Nanobody recognition of a SnoaL-like domain-containing protein

Target sequence: MAFDPVEEIKRFHGAINALDFDMIEDYFADDATYVSNGVGSLSGRAEIMVAFRKYFDDYPDQTAINTLVEKVSPHAGRAVWSVRATHSKTGKPLVREGEETITFNEDGRVTHVEVTDYREF

Starting nanobody, numbered sequentially rather than by an antibody scheme: EVQLVESGGGLVQPGGSLRLSCTTSTSLFSFESMGWYRQAPGKQRELVASINIRGRTYYADSMKGRFTISRDNARNTVFLEMNNLTTEDTAVYYCNAKEIDENGNGTRYWGQGTQVTVSS

Modelled complex:
Amino acid sequence: MAFDPVEEIKRFHGAINALDFDMIEDYFADDATYVSNGVGSLSGRAEIMVAFRKYFDDYPDQTAINTLVEKVSPHAGRAVWSVRATHSKTGKPLVREGEETITFNEDGRVTHVEVTDYREF
Amino acid sequence: EVQLVESGGGLVQPGGSLRLSCTTSTSLFSFESMGWYRQAPGKQRELVASINIRGRTYYADSMKGRFTISRDNARNTVFLEMNNLTTEDTAVYYCNAKEIDENGNGTRYWGQGTQVTVSS
């Protein structure tokens, strides 16, 4: 059975929407990298998980919807999404749109996430 | 059709307590999480508390120690116990549920809201 990056991205995003940090952590390879304009670059699963836990402490109600998930290569896909959340401390609403490319290794673990565009409303 | 029905709101004196209930038309196991939001006049709706399918809870900082969220799976009901209420807790309180579909997308459902008024 061939690897399907589209289905794996959907499952990965489902874990994130559930705030299932054990499952999210299991998705990342040990040496994974995460890059976005907002946070710069993060190197390694441990650093990524610290940043994820911090972010979701601020936005524990975040809800994301994929508007497109497509295959880029046999082990990479691209997702376009929208996010709604409320800051847990200030009550300020957050609406973001963005896209990301997710690369997987042969074991199906995430090795690189690149958030390339977003806008905030 | 998913329906969320809140009850238990009303008028209470400062320092008093209320227990809100949210009963769902479907099993609570259909939802990854449920929670309570509130909206005071002229303010944005803000998260009060949430509880996920595994029982993990979250509370906004201003509610910690005063509010308790819990779930009763047999009755398809989520509760918010509010203690030591102040006038700043006056708001419409909304029940919310989040479902995650096979594509990893989150969908939120909202109740109609129940008024809580804290006044001398």

All structures and outcomes described here are computed predictions, and none has been checked by experiment.

Step 1. Lys98Arg + Gly104Pro, both in the binder's CDR3, gives a large predicted loss against the starting design. Lys98 originally hydrogen-bonds to the backbone of target Asn17 and Gln62, while the backbone of Gly104 bonds to target Asn17. The variant has no reliable pose. Proline restricts the backbone and lacks an amide hydrogen, which could disturb the loop, but the two effects cannot be separated. The starting design remains the incumbent, the best so far.

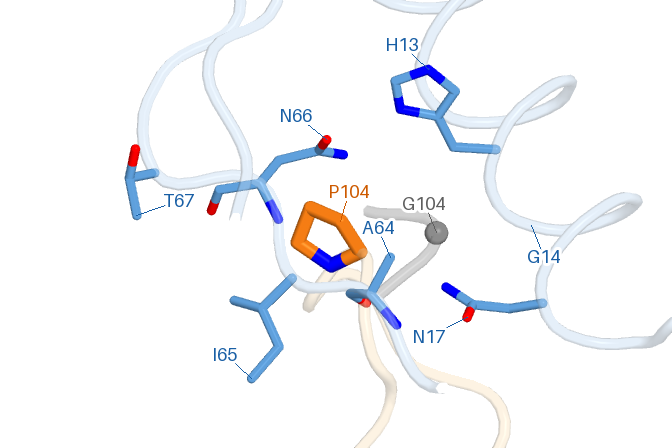
Gly104Pro laid onto the earlier pose near target Asn17, Ala64 and Asn66, with the old side chain gray, the new one orange and target residues blue. These views use one predicted model apiece and draw its polar contacts as dashes; the discussion ignores those that don't recur across predictions.

Step 2. Phe29Ser + Gly106Ala leaves predicted binding about the same, although the binder docks differently. In CDR1, Ser29 makes a backbone hydrogen bond to target Arg11, where Phe29 had no persistent partner. In CDR3, Ala106 loses the backbone pairing of Gly106 with target Ala64. With the pose changed, the tie says little about either position, and neither replacement is kept.

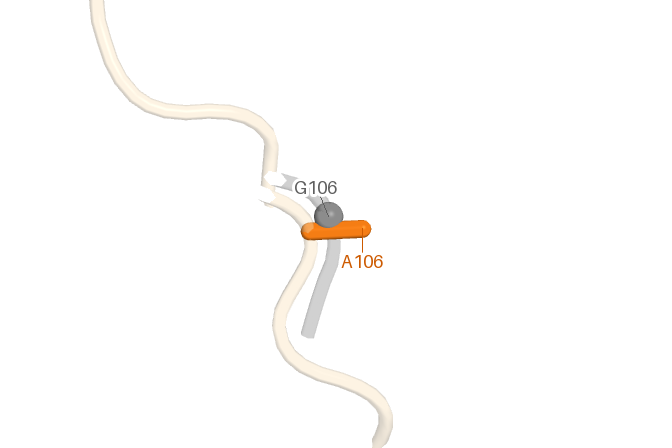
Gly106Ala, with the old binder laid onto the new pose and no target residue near enough to draw.

Step 3. With Ile100Lys in CDR3, predicted binding is far weaker. Ile100 rests against Asn17 and Ala18 on a target helix, whereas the lysine variant finds no dependable placement. A compact hydrocarbon probably suits this surface better than a long, flexible chain whose charge needs water or an acidic partner. Ile100 stays.

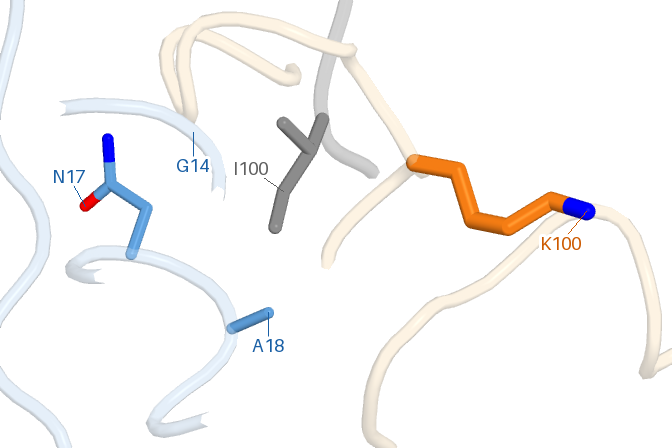
Ile100Lys laid onto the earlier pose beside target Gly14, Asn17 and Ala18.

Step 4. Ser33Ile in CDR1 improves the modelled interface. Serine makes no lasting contact, but isoleucine reaches target Ala18 and Leu19, where the helix gives way to a loop. Covering these nonpolar side chains plausibly outweighs the loss of the framework contacts from binder Tyr37 to target Asp61 and from binder Gln44 to target Pro93. The variant becomes the incumbent.

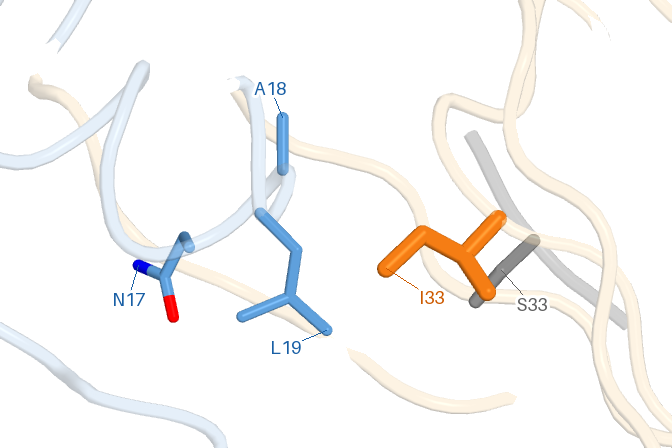
Ser33Ile beside target Asn17, Ala18 and Leu19.

Step 5. Ile100Val + Arg108Gln ranks far lower and is discarded. These CDR3 replacements shorten the side chain lying on target Asn17 and Ala18 and remove the arginine that hydrogen-bonds to target Thr63 and the backbone of target Asp61. No trustworthy pose remains. Both substitutes have less reach than the originals, but either or both could be responsible.

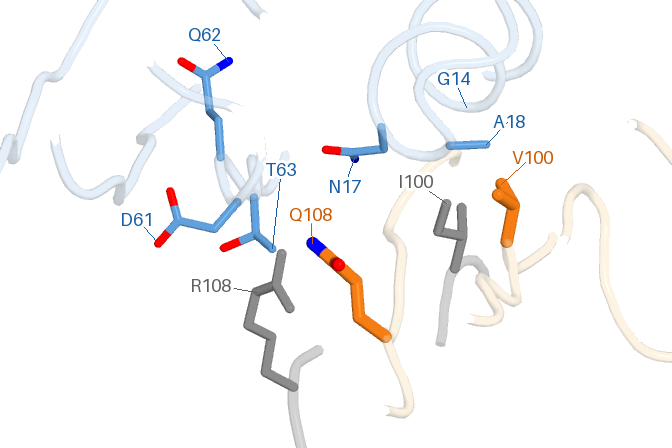
Ile100Val + Arg108Gln with target Asn17, Ala18, Asp61 and Thr63.

Step 6. Glu32Asn in CDR1 makes a better predicted binder and is carried forward. Both residues lie against target Ala18, so the local contact does not explain the gain. Elsewhere, binder Ile100 trades target Ala18 for Gly14, and binder Lys98 settles against target Asn17 while losing a hydrogen bond to target Thr63. A shorter, neutral side chain may simply be easier to accommodate beside alanine.

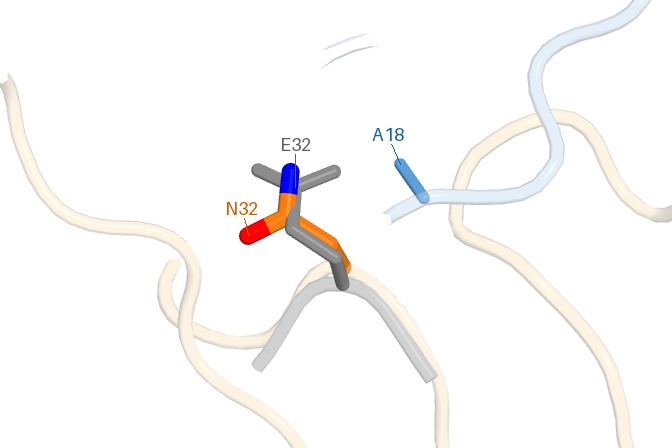
Glu32Asn next to target Ala18.

Step 7. Under Tyr58Val + Arg108Asn, the modelled interface deteriorates sharply. In the incumbent, Tyr58 of CDR2 leans on target Pro60, a common pairing of aromatic and proline rings, and binder Arg108 bonds to target Thr63 and the Asp61 backbone. The variant cannot be placed with confidence and is dropped. As in step 5, a shorter amide at 108 accompanies a large loss, but again a second replacement clouds the cause.

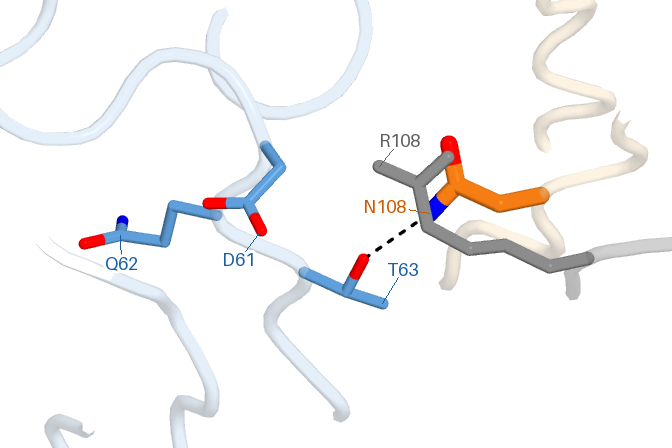
Arg108Asn near target Asp61, Gln62 and Thr63.

Step 8. Lys98Arg, now alone, brings a large predicted loss. Binder Lys98 bonds to the backbone of target Asn17 and Gln62 and lies against Asn17 and Thr63. Arginine keeps the Asn17 backbone bond but otherwise turns to target Leu19 and the Pro60 backbone. The pose shifts, and binder Tyr58 moves from target Pro60 to Phe21. In this version of the binder, the broader guanidinium group appears to fit only by displacing its surroundings. The incumbent stands.

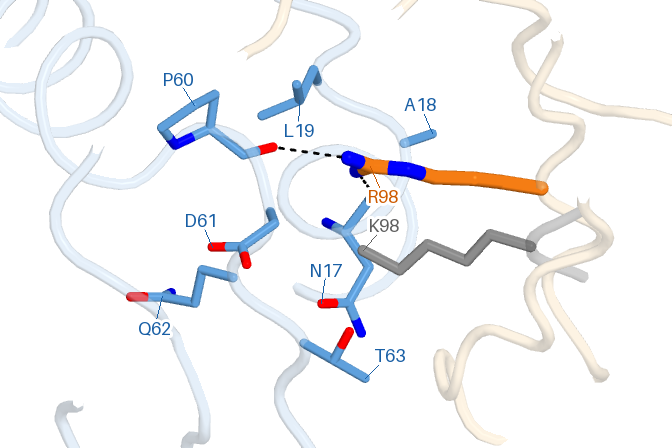
Lys98Arg among target Asn17, Leu19, Pro60, Gln62 and Thr63.

Step 9. Arg54Lys + Asn103Asp yields stronger predicted binding, and both replacements are retained. In CDR2, Lys54 preserves the salt bridge that arginine made with target Asp20. In CDR3, Asp103 turns a hydrogen bond with target Lys10 into a salt bridge and keeps its backbone bond to target Asn66. Binder Ile100 also regains target Ala18. The new charge pair is a plausible contributor, though neither replacement is tested alone.

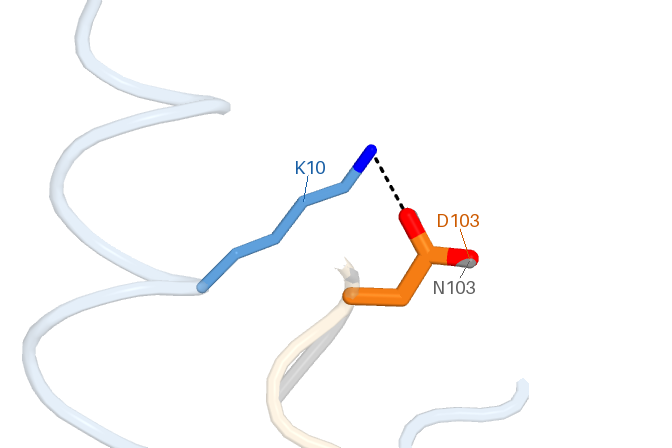
Asn103Asp beside target Lys10.

Step 10. Ile33Gln is a much poorer predicted binder. Where binder Ile33 sits against target Ala18 and Leu19, glutamine only grazes Leu19 and Pro60. Binder Asn52 also loses its hydrogen bond to the backbone of target Ala18. Since isoleucine outranks both serine and glutamine, this site seems to reward nonpolar bulk rather than length alone. Ile33 is kept.

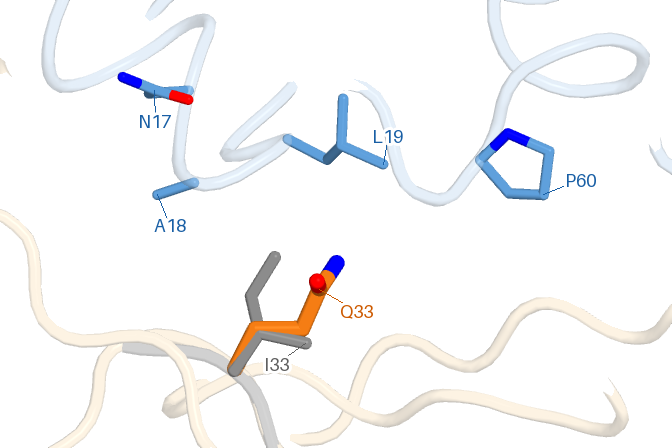
Ile33Gln near target Asn17, Ala18, Leu19 and Pro60.

Step 11. Lys98Arg + Gly106Pro ranks higher and becomes the incumbent. Binder Arg98 keeps lysine's bonds to the backbone of target Asn17 and Gln62 and adds that of target Asp61. Binder Pro106 gives up glycine's backbone pairing with target Ala64, but its ring nestles against target Asn17, Thr63 and Ile65, spanning helix and strand. The contrast with step 8 suggests that proline holds CDR3 in a shape that accommodates arginine. Proline is never tried alone, however, and the replacements of step 9 are also present now.

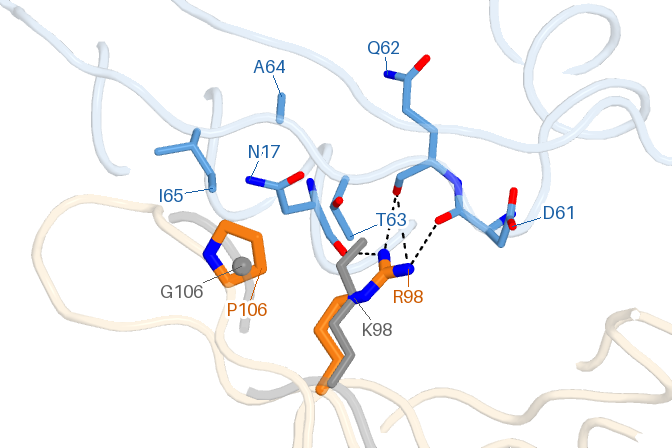
Lys98Arg + Gly106Pro with target Asn17, Asp61, Gln62, Thr63, Ala64 and Ile65.

Step 12. Asp101Asn + Arg108Leu, both in CDR3, produces a predicted gain and is adopted. Neither residue at 101 has a consistent target contact. Binder Arg108 by now only skims target Thr63, whereas leucine fits against it, plausibly meeting the threonine's methyl group. With binder Arg98 bonding to the target Asp61 backbone, the former role of Arg108 may be redundant. The gain cannot be assigned to one replacement, and it comes despite binder Asp103 losing its salt bridge to target Lys10.

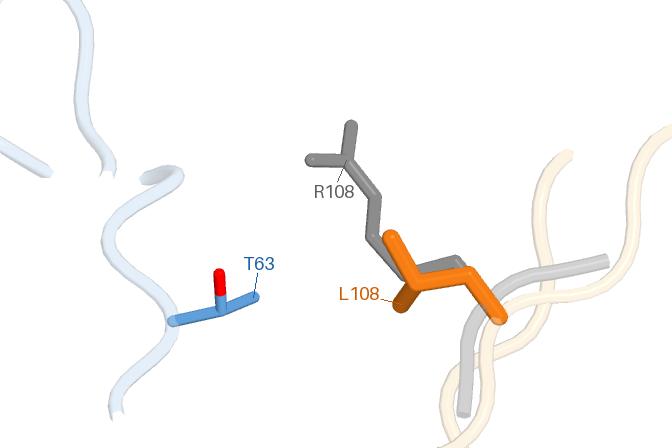
Arg108Leu beside target Thr63.

Step 13. After Ile100Tyr + Asp103Trp, predicted binding is far weaker. Binder Ile100 fits against target Gly14, Asn17 and Ala18, while binder Asp103 is only marginally in contact with target Lys10 and Asn66. With aromatic rings at both positions, no convincing pose emerges. Crowding against the helix is a reasonable guess, though which ring matters is unresolved. The incumbent is unchanged.

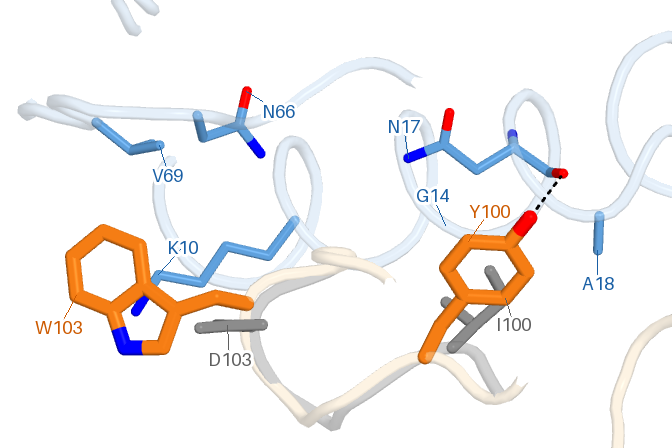
Ile100Tyr + Asp103Trp near target Lys10, Gly14, Asn17, Ala18 and Asn66.

Step 14. Arg56Gly + Ile100Thr ranks lower and is not kept. In CDR2, glycine removes a potential repulsion between binder Arg56 and target Arg53, but also forfeits the contact with target Phe21. The smaller, more polar Thr100 holds on to target Gly14 while losing Asn17 and Ala18. Lost packing at either or both sites probably outweighs any electrostatic relief.

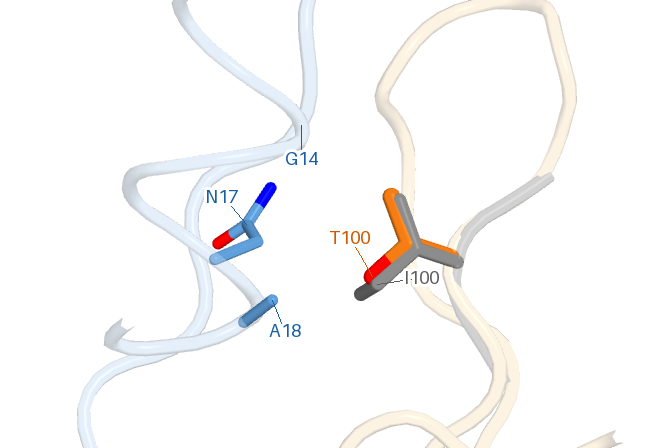
Ile100Thr beside target Gly14, Asn17 and Ala18.

Step 15. With Arg98Lys + Pro106Gly, which reverses step 11, the modelled interface deteriorates. Binder Lys98 bonds to target Thr63 but does not engage the Asp61 backbone. Binder Gly106 recovers its pairing with target Ala64 at the cost of the proline's packing, and binder Leu108 slips off target Thr63. Even the return of the salt bridge from binder Asp103 to target Lys10 does not compensate. The arginine and proline pair is thus favored in both directions and stays.

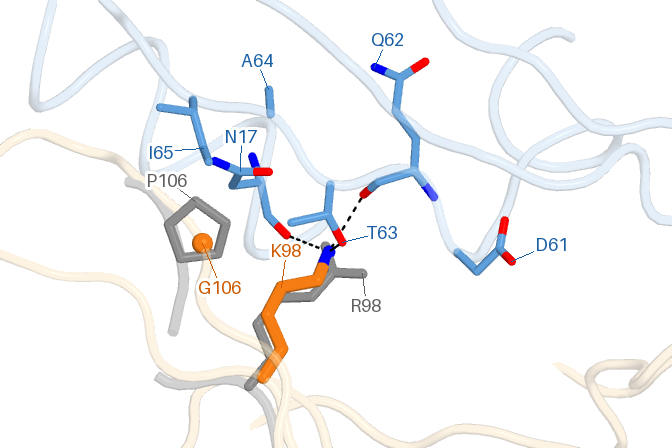
Arg98Lys + Pro106Gly with target Asn17, Asp61, Gln62, Thr63, Ala64 and Ile65.

The best design overall is that of step 12, carrying Glu32Asn + Ser33Ile + Arg54Lys + Lys98Arg + Asp101Asn + Asn103Asp + Gly106Pro + Arg108Leu. It is a far better predicted binder than the start, and its interface is modelled with confidence.

Final sequence: EVQLVESGGGLVQPGGSLRLSCTTSTSLFSFNIMGWYRQAPGKQRELVASINIKGRTYYADSMKGRFTISRDNARNTVFLEMNNLTTEDTAVYYCNAREINEDGNPTLYWGQGTQVTVSS

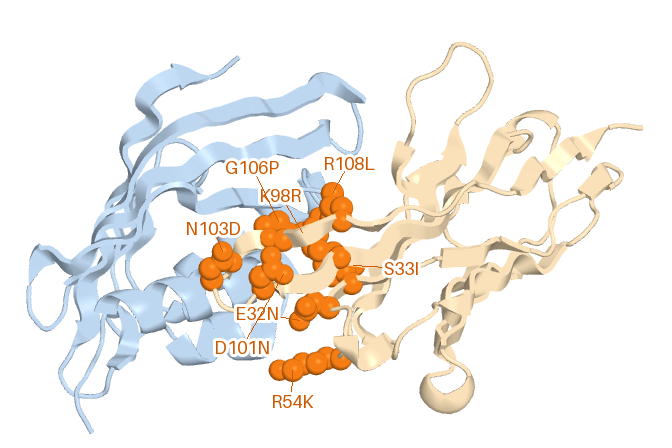
The final complex, with the target pale blue, the binder pale orange and side chains that differ from the start as orange spheres.

Against this target, the predictions favor medium-sized nonpolar side chains on the patch from target Gly14 to Leu19, supplied by binder Ile33 and Ile100, with neutral Asn32 alongside. They favor a positively charged hydrogen-bond donor at binder position 98 for the backbone of target Asn17, Asp61 and Gln62, with arginine preferred when accompanied by Pro106. That proline and binder Leu108 cover the target strand around Thr63 and Ile65, while binder Gly104 and Asn105 bond to target Asn17 and Asn66. In CDR2, the best design keeps a cation at 54 opposite target Asp20, Arg56 against target Phe21 and Tyr58 against target Pro60, although none is tested singly. A salt bridge to target Lys10 appears dispensable.

The clearest replacements to avoid in the binder, according to the predictions, are glutamine at 33, lysine at 100, and arginine at 98 while 106 is still glycine. Evidence from paired replacements also argues, less firmly, against smaller or aromatic residues at 100, tryptophan at 103, proline at 104, and short amides at 108 while arginine there still supplies hydrogen bonds.